User: The target is a type III toxin-antitoxin system ToxN/AbiQ family toxin from Eubacteriales.

Target sequence: MNTSIEFCIKKLSKKFYQRYPSKMYEEILSKEDRPYSCLLVKQHGYLICVPFRTEIRHKYAYHFQASQRSRKHHSGLDFTKAVIVANQEFINEDIAIVDQDEYKEVIYNIEKIVESVIKFVDDYVEHIKGIKKLHEREFERRYHFSS

Starting minibinder: GLKVSKEELKKLLEKLKKEGDKQSKKIAKTVEKLIKIVEEAEKNGESGFDIQAMPIQAFAIILALKS

Computed backbone of the complex, before any changes:
């Protein structure tokens, strides 16, 4: 097991939902007892909290392969609904309960899960940077000739 | 926390609207929400809103703006 990867299974706190209601953040799932796999990224000090979901029909997720639930319900960790948390007050102190076969799968694949969610962020970041670069070149061309 | 200015977000929003593709439209919706959050923080007297929790898409937008 890679000792540089720390994670826990937690709910988000009541304080989180009071301060960041799902009405303001459509990307945040509204079920307050939903468990998250909370991944500590030591270099930045943030938790990447990835929710356990069913009926995941897209590829931006870690799809559970071995669980009883996944065989009928397409369960997994949905990267598109993940929450970045910089303050522990937004994490419930109590351990959240999840299916044991899914918990085991997270443990056994934690390095792959971390790599996948970081890649999701990086791809999103690079797409936005590409948009910035295109418009910067257009700006320079226009003002260079407009003297 | 992460800090973001309304000006940076508005510039990005204009560029995203020019692209017009499905992915850029989704990102634009997230940027519009971030602008609203920053505006609410400014109404409460905060300068340079310090975000303590956010959707992963908002985090990626802020990272892209800060690079």
């Amino acid at each position: 097991m890679n000792t540089s990867i720390e994670f826990c299974i937690k709910k988000l706190s009541k304080k989180f939902y009071q301060r960041y209601p799902s009405k303001m953040y459509e990307e945040i799932l509204s079920k307050e007892d939903r468990p998250y796999s909370c991944l500590l990224v030591k270099q930045h000090g943030y938790l990447i909290c990835v929710p356990f979901r069913t009926e995941i029909r897209h590829k931006y997720a870690y799809h559970f392969q071995a669980s009883q639930r996944s065989r009928k319900h397409h369960s997994g960790l949905d990267f598109t609904k993940a929450v970045i948390v910089a303050n522990q007050e937004f994490i419930n102190e109590d351990i959240a309960i999840v299916d044991q076969d899914e918990y085991k799968e997270v443990i056994y694949n934690i390095e792959k899960i971390v790599e996948s969610v970081i890649k999701f962020v990086d791809d999103y970041v690079e797409h936005i940077k590409g948009i910035k670069k295109l418009h910067e070149r257009e700006f320079e061309r226009r003002y260079h000739f407009s003297s | 926390g992460l800090k973001v200015s309304k000006e940076e977000l508005k510039k990005l929003l204009e560029k995203l609207k020019k692209e017009g593709d499905k992915q850029s439209k989704k990102i634009a919706k997230t940027v519009e929400k971030l602008i609203k959050i920053v505006e609410e923080a400014e109404k409460n007297g905060e300068s340079g809103f310090d975000i303590q929790a956010m959707p992963i898409q908002a985090f990626a937008i802020i990272l892209a703006l800060k690079s």

Reply: Every structure and binding effect described here is computed, not measured.

User: The first step is K26V, in the binder's second helix, where K26 has no stable contact with the target. In which direction does it push binding?

Reply: Nowhere; predicted binding stays about level, so the starting design remains the incumbent. V26 meets target F139, and binder K22 gains a salt bridge to target E136. Binder L12 and T30 lose contacts, however, which may offset those gains.

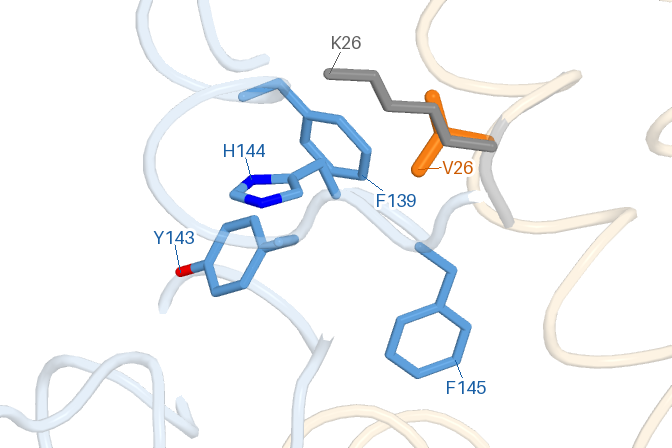
K26V near target F139, Y143 and H144, with the old binder laid onto the new pose, the old side chain gray, the new one orange and target residues blue. Only one of the repeated predictions is pictured each time, with dashes for its possible hydrogen bonds; the discussion ignores those that don't recur across predictions.

User: K15, in helix 1, rests against target H135 and hydrogen-bonds to it through the backbone. I need a binder at least as good as the incumbent. Does K15N clear that bar?

Reply: Yes, it roughly matches it in the prediction, though it isn't adopted. N15 loses the hydrogen bond but still touches target H135, suggesting that lysine's length and charge matter little here.

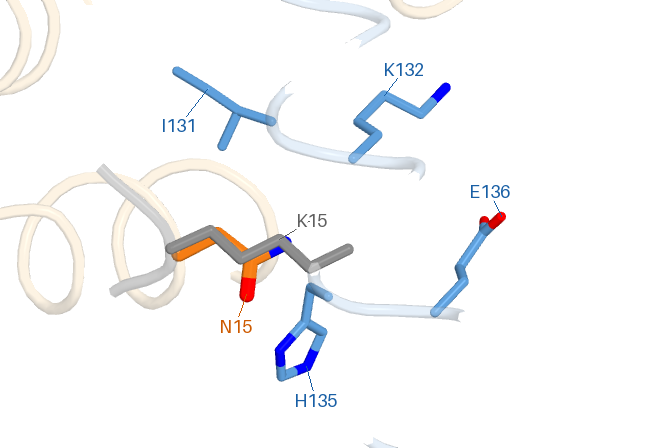
K15N with target I131, K132 and H135.

User: Next come K18I, I37L and I56T together. K18 touches target H135, and I37 grazes target Y25. I56, in helix 3, sits among target A82, I84, F120 and V121, with a backbone hydrogen bond to A82. Is complex formation favoured or disfavoured?

Reply: Disfavoured, in the prediction. I18 and L37 change little at the interface. T56 adds hydrogen bonds but loses target F120 and V121. A smaller, polar residue probably suits this hydrophobic pocket poorly, though its effect isn't isolated.

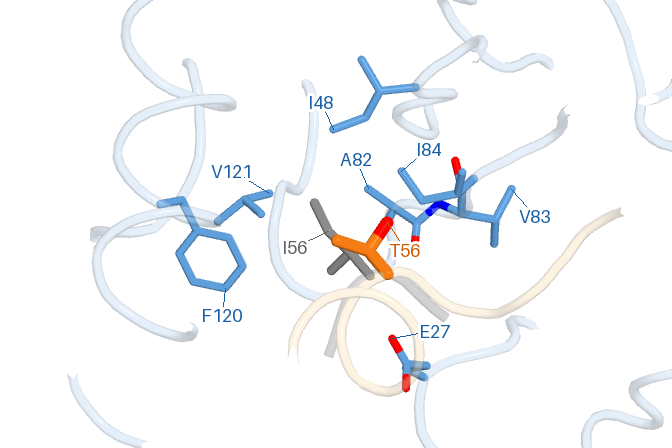
I56T with target A82, I84, F120 and V121.

User: What happens to binding if we go with I37M, at that helix 2 position that only grazes target Y25?

Reply: It is predicted to improve, and this becomes the incumbent. M37 lies against target Y20. Methionine's longer, flexible side chain probably reaches an aromatic surface that branched isoleucine cannot.

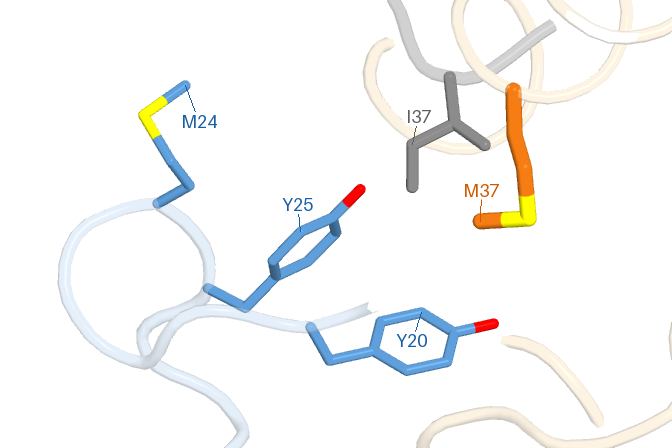
I37M with target Y20, M24 and Y25.

User: L2, in the binder's N-terminal loop, leans on target Y46. Characterise the binding outcome of L2I.

Reply: Impaired binding is predicted. I2 fails to hold that contact, and binder F59 loses target V121. Branching closer to the backbone may fit less well in this context.

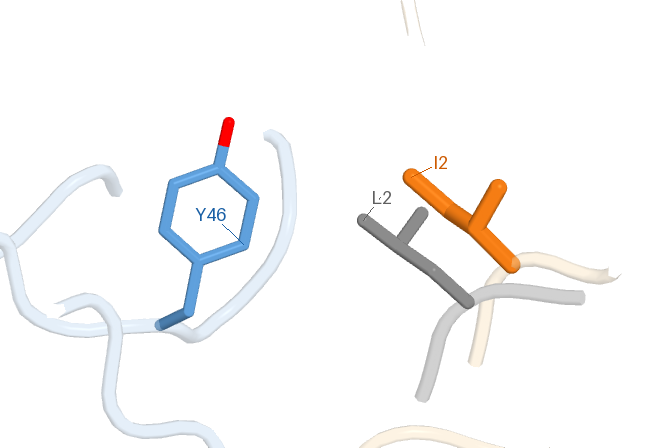
L2I with target Y46.

User: Now take K26V, T30H and G48P. K26 brushes target E26, T30 in helix 2 hydrogen-bonds to target E27, and the loop residue G48 has no lasting contact. Indicate the direction of any change in binding.

Reply: No directional change is predicted, so the incumbent stands. H30 touches and hydrogen-bonds to target Y124, while V26 and P48 stay clear. Binder M37 and P55 both lose target Y20, so gains and losses may cancel.

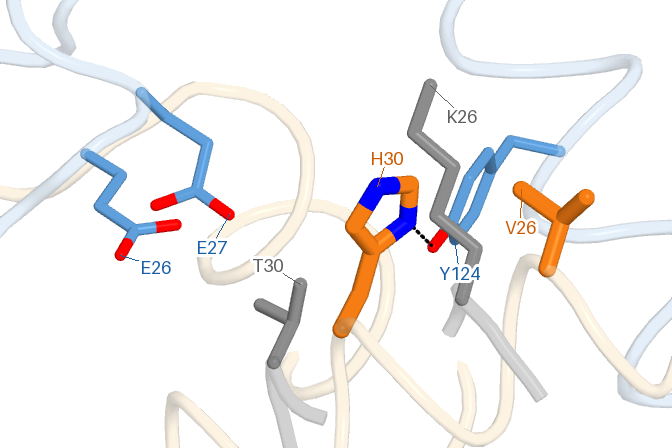
T30H and K26V with target E26, E27 and Y124.

User: In the binder's short strand, M54 pairs backbones with target I84, and P55 nestles against target Y20, E27 and I28. A60, in helix 3, touches target Y124. Which way do M54R, P55R and A60G push binding?

Reply: Sharply downward in the prediction, with no reliable placement of the binder and so no new contacts to read. Bulky, charged arginines could disrupt the strand's fit, and glycine could loosen the helix, but these effects can't be separated.

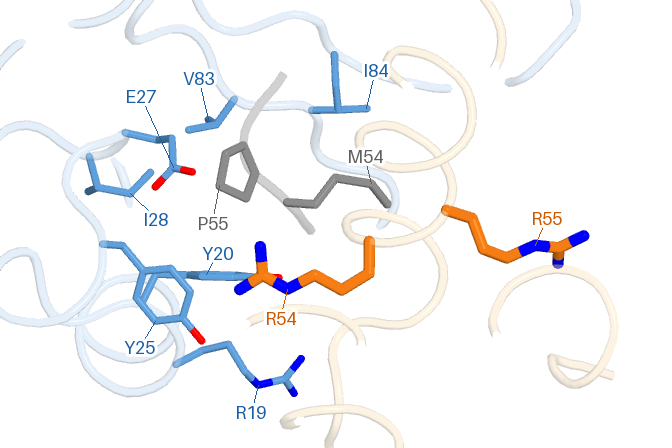
P55R and M54R, laid onto the earlier design's pose, with target Y20, E27, I28 and I84.

User: K15 still rests against target H135. Is a K15E variant at least as good as the incumbent?

Reply: Yes, the two are predicted to be about equal, and the incumbent stays. E15 keeps the contact and adds a backbone hydrogen bond to target H135. Even reversing the charge appears to matter little.

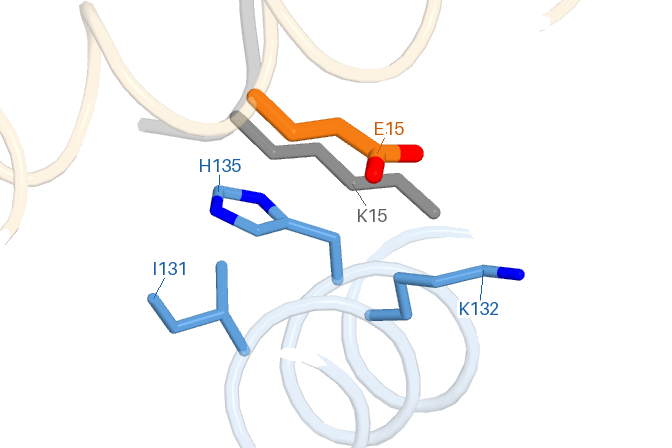
K15E with target I131, K132 and H135.

User: A60 lies against target Y124. Is complex formation favoured or disfavoured by A60Y?

Reply: Strongly disfavoured, as modelled. Y60 touches target Y124 and Y143, but binder L12, K15 and E19 lose their hold on target I128, H135 and I131, respectively. The large ring probably needs more room than is available and shifts the surrounding interface.

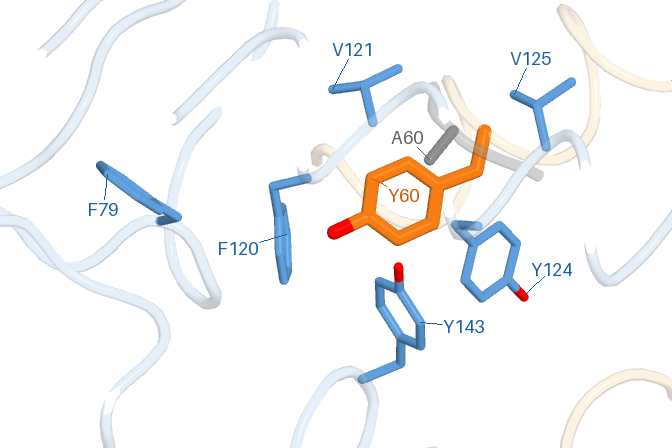
A60Y with target F120, Y124 and Y143.

User: T30 hydrogen-bonds to target E27. What happens if we go with T30H alone?

Reply: Predicted binding gets weaker. H30 hydrogen-bonds to target E27 and Y124, while binder K33 loses target Y25 and binder P55 loses target Y20. The contacts don't clearly explain the decline, but extra hydrogen bonds evidently guarantee nothing.

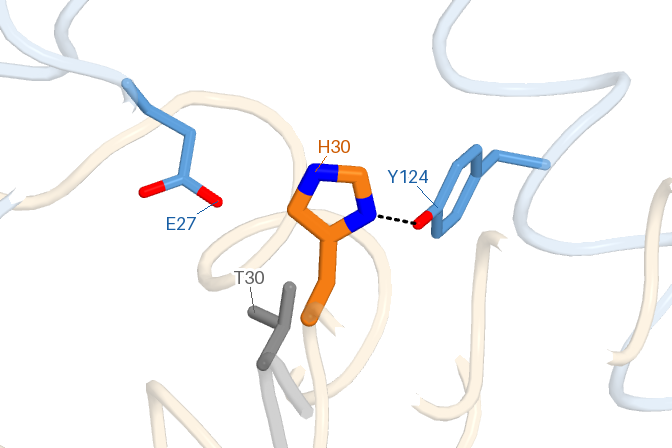
T30H with target E27 and Y124.

User: P55 sits against target Y20, E27 and I28. In helix 3, Q57 touches target E27 and Y124 and hydrogen-bonds to the target's T80 backbone. A64 meets target V125 and I128, with a backbone hydrogen bond to target K132. Characterise the outcome of P55R, Q57I and A64Q.

Reply: Severely impaired binding is predicted, with no trustworthy bound arrangement. P55R is common to both such collapses, which makes it a suspect without proving it responsible. Isoleucine also lacks glutamine's side-chain hydrogen bonding, and Q64 may crowd the target helix.

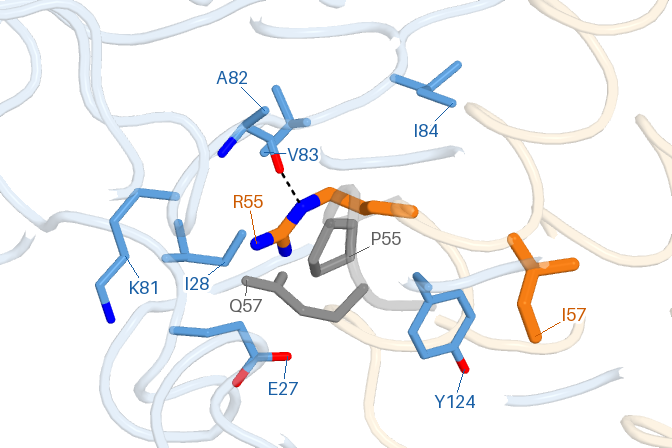
P55R and Q57I with target E27, I28 and Y124.

User: L2 touches target Y46, I27 in helix 2 touches target Y124 and I128, and I61 in helix 3 also meets that I128. For L2A, I27A and I61L, indicate the direction of any change.

Reply: Downward: computed binding deteriorates. A2 only skims target Y46 and A27 loses its contacts, although L61 reaches target Y124 and I128. Reduced hydrophobic coverage from the alanines is a plausible cause, though neither is tested alone.

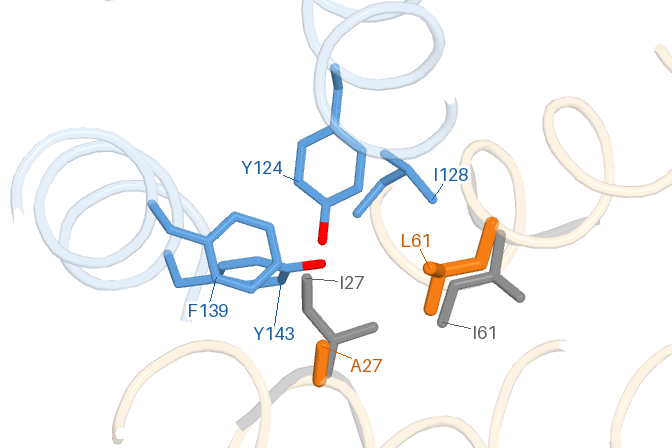
I27A and I61L with target Y124, I128 and F139, the old binder laid onto the new pose.

User: N44, in helix 2, makes no persistent target contact. In which direction does N44S push binding?

Reply: Neither way in the prediction, and it isn't carried forward. S44 also stays off the target, so a neutral result is unsurprising.

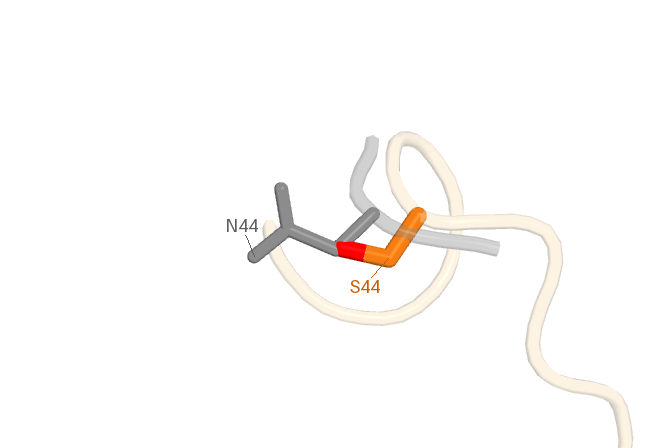
N44S, with no target residue near enough to draw.

User: Back to K15, beside target H135. Does K15R at least equal the incumbent?

Reply: Yes, it is expected to bind about as well, without replacing it. R15 touches target K132 instead. With asparagine, glutamate and arginine all tolerated, this position seems to contribute little.

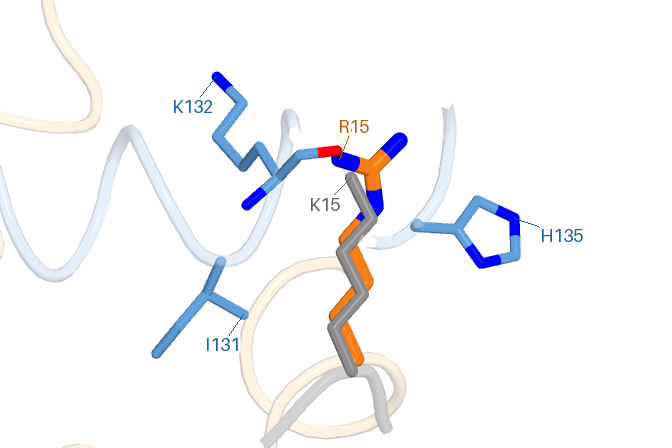
K15R with target I131, K132 and H135.

User: The terminal G1 brushes target Y46 and A86. Q57 contacts target E27, T80 and Y124, and A60 touches that same Y124. Do G1D, Q57H and A60R favour or disfavour the complex?

Reply: They are predicted to disfavour it. D1 stays off the target, H57 keeps the hydrogen bond to target T80, and R60 reaches target F120, V121 and Y124. Binder T30 and S67 lose hydrogen bonds. Crowding at position 60 would fit the A60Y result, but remains an inference.

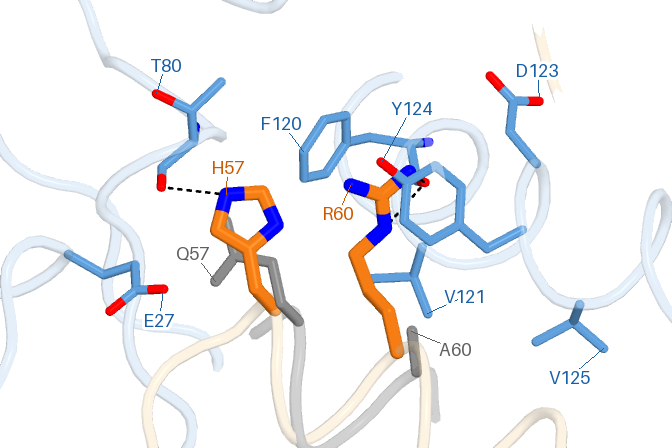
A60R and Q57H with target T80, F120, V121 and Y124.

User: L2 leans on target Y46, and the loop residue S5 has no regular contact. K33, in helix 2, touches target Y25 and forms a salt bridge with target E27. What happens if we go with L2I, S5N and K33E?

Reply: Predicted binding improves, and all three join M37 in the new incumbent. I2 now touches target Y46 and I84, while N5 stays clear. E33 keeps target Y25 and hydrogen-bonds to the target's E26 backbone, despite the nearby like charge. Binder K29 gains a salt bridge to that E26, and binder K36 engages target M24.

Helix 2 may sit better along this target loop, but no single substitution earns the credit. L2I is unfavourable alone, so context seems to matter.

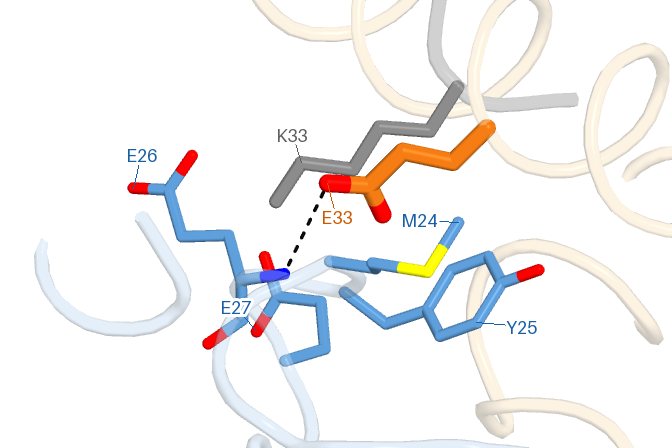
K33E with target M24, Y25, E26 and E27.

User: K26 now hydrogen-bonds to the target's H144 backbone, E33 engages target Y25 and E26, and the terminal S67 hydrogen-bonds to target K129. Characterise the outcome of K26V, E33L and S67N.

Reply: Impaired binding, by prediction. V26 loses contact, L33 keeps only target Y25, and N67 hardly reaches target K129. Binder E46 also loses its salt bridge to target R19. These polar losses probably outweigh any relief from charge repulsion at position 33.

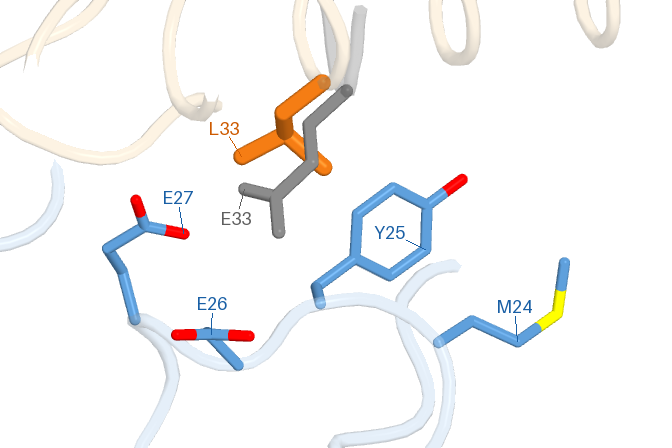
E33L with target Y25, E26 and E27.

User: Q52, in the loop before the binder's strand, pairs backbones with target A86 and touches target N87 and F90. For Q52D, indicate the direction of any change.

Reply: Downward: modelled binding deteriorates. D52 keeps those contacts and adds a hydrogen bond to target N87, but puts negative charge near target E89. Binder G1 and I2 also lose their contacts. Repulsion and a looser N-terminus may both contribute.

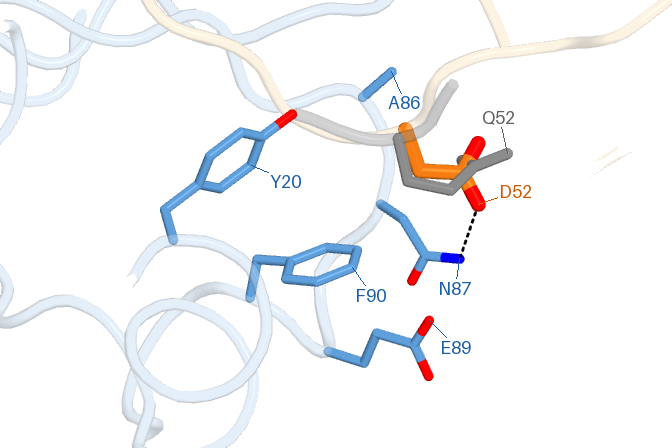
Q52D with target A86, N87, E89 and F90.

User: K26 bonds to the target's H144 backbone, T30 now only grazes target Y124, and Q52 contacts target A86, N87 and F90. Which way do K26V, T30H and Q52D together push binding?

Reply: Predicted binding stays about level, so the incumbent holds. V26 touches target F139 and H144, while H30 hydrogen-bonds to target E27 and Y124 and reaches target Y143 and F145. D52 again bonds to target N87, this time without the close approach to E89. The changes at 26 and 30 together appear to offset the cost of Q52D.

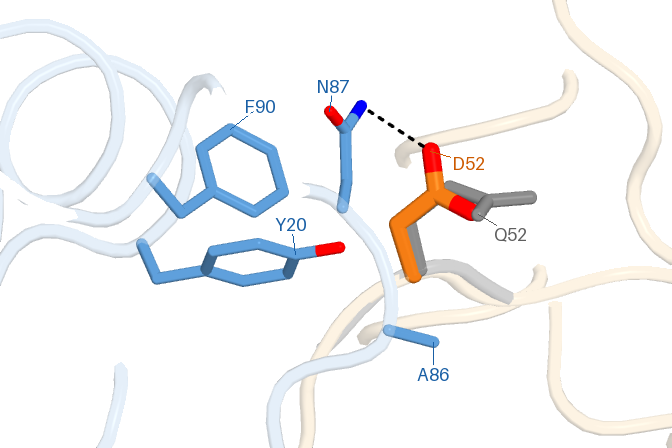
Q52D with target Y20, A86, N87 and F90.

User: Which design comes out best overall?

Reply: The one carrying L2I, S5N, K33E and I37M. Its predicted binding is far better than that of the starting design, and its modelled interface is confident.

Final sequence: GIKVNKEELKKLLEKLKKEGDKQSKKIAKTVEELIKMVEEAEKNGESGFDIQAMPIQAFAIILALKS

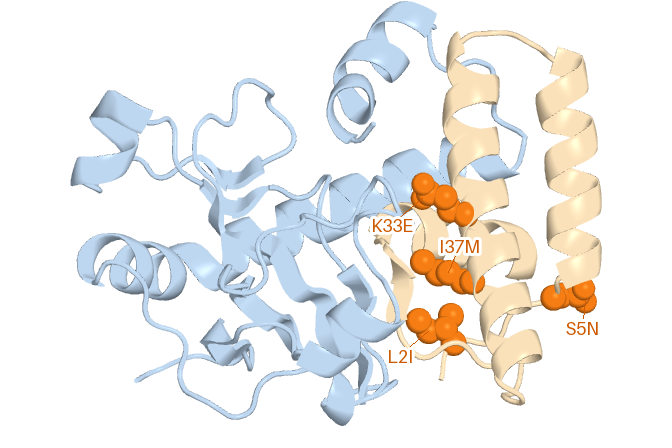
The final complex, with the target pale blue, the binder pale orange and side chains that differ from the start as orange spheres.

User: What does this target want from a binder?

Reply: The predictions favour keeping binder residues 52 to 64 as the core. Q52, M54 and I56 pair backbones with target A86, I84 and A82. Nonpolar A53 covers target F16 and F90, I56 fills the pocket at target F120 and V121, and Q57 hydrogen-bonds to target T80. Position 60 appears to need a small residue like alanine against target Y124. Hydrophobic binder residues 27, 59, 61, 63 and 64 cover target Y46, I84, V125 and I128.

Around that core, they favour methionine at binder position 37 against target Y20, a hydrophobic residue at 2 beside target Y46, and polar partners at 29, 33 and 36 along target M24 to E26. Binder positions 15 and 44 look tolerant.

They argue against bulk at 60 and, taken alone, histidine at 30 or aspartate at 52. With less certainty, since these come only in combinations, they also discourage arginine at 55, threonine at 56 and alanine at 2 or 27.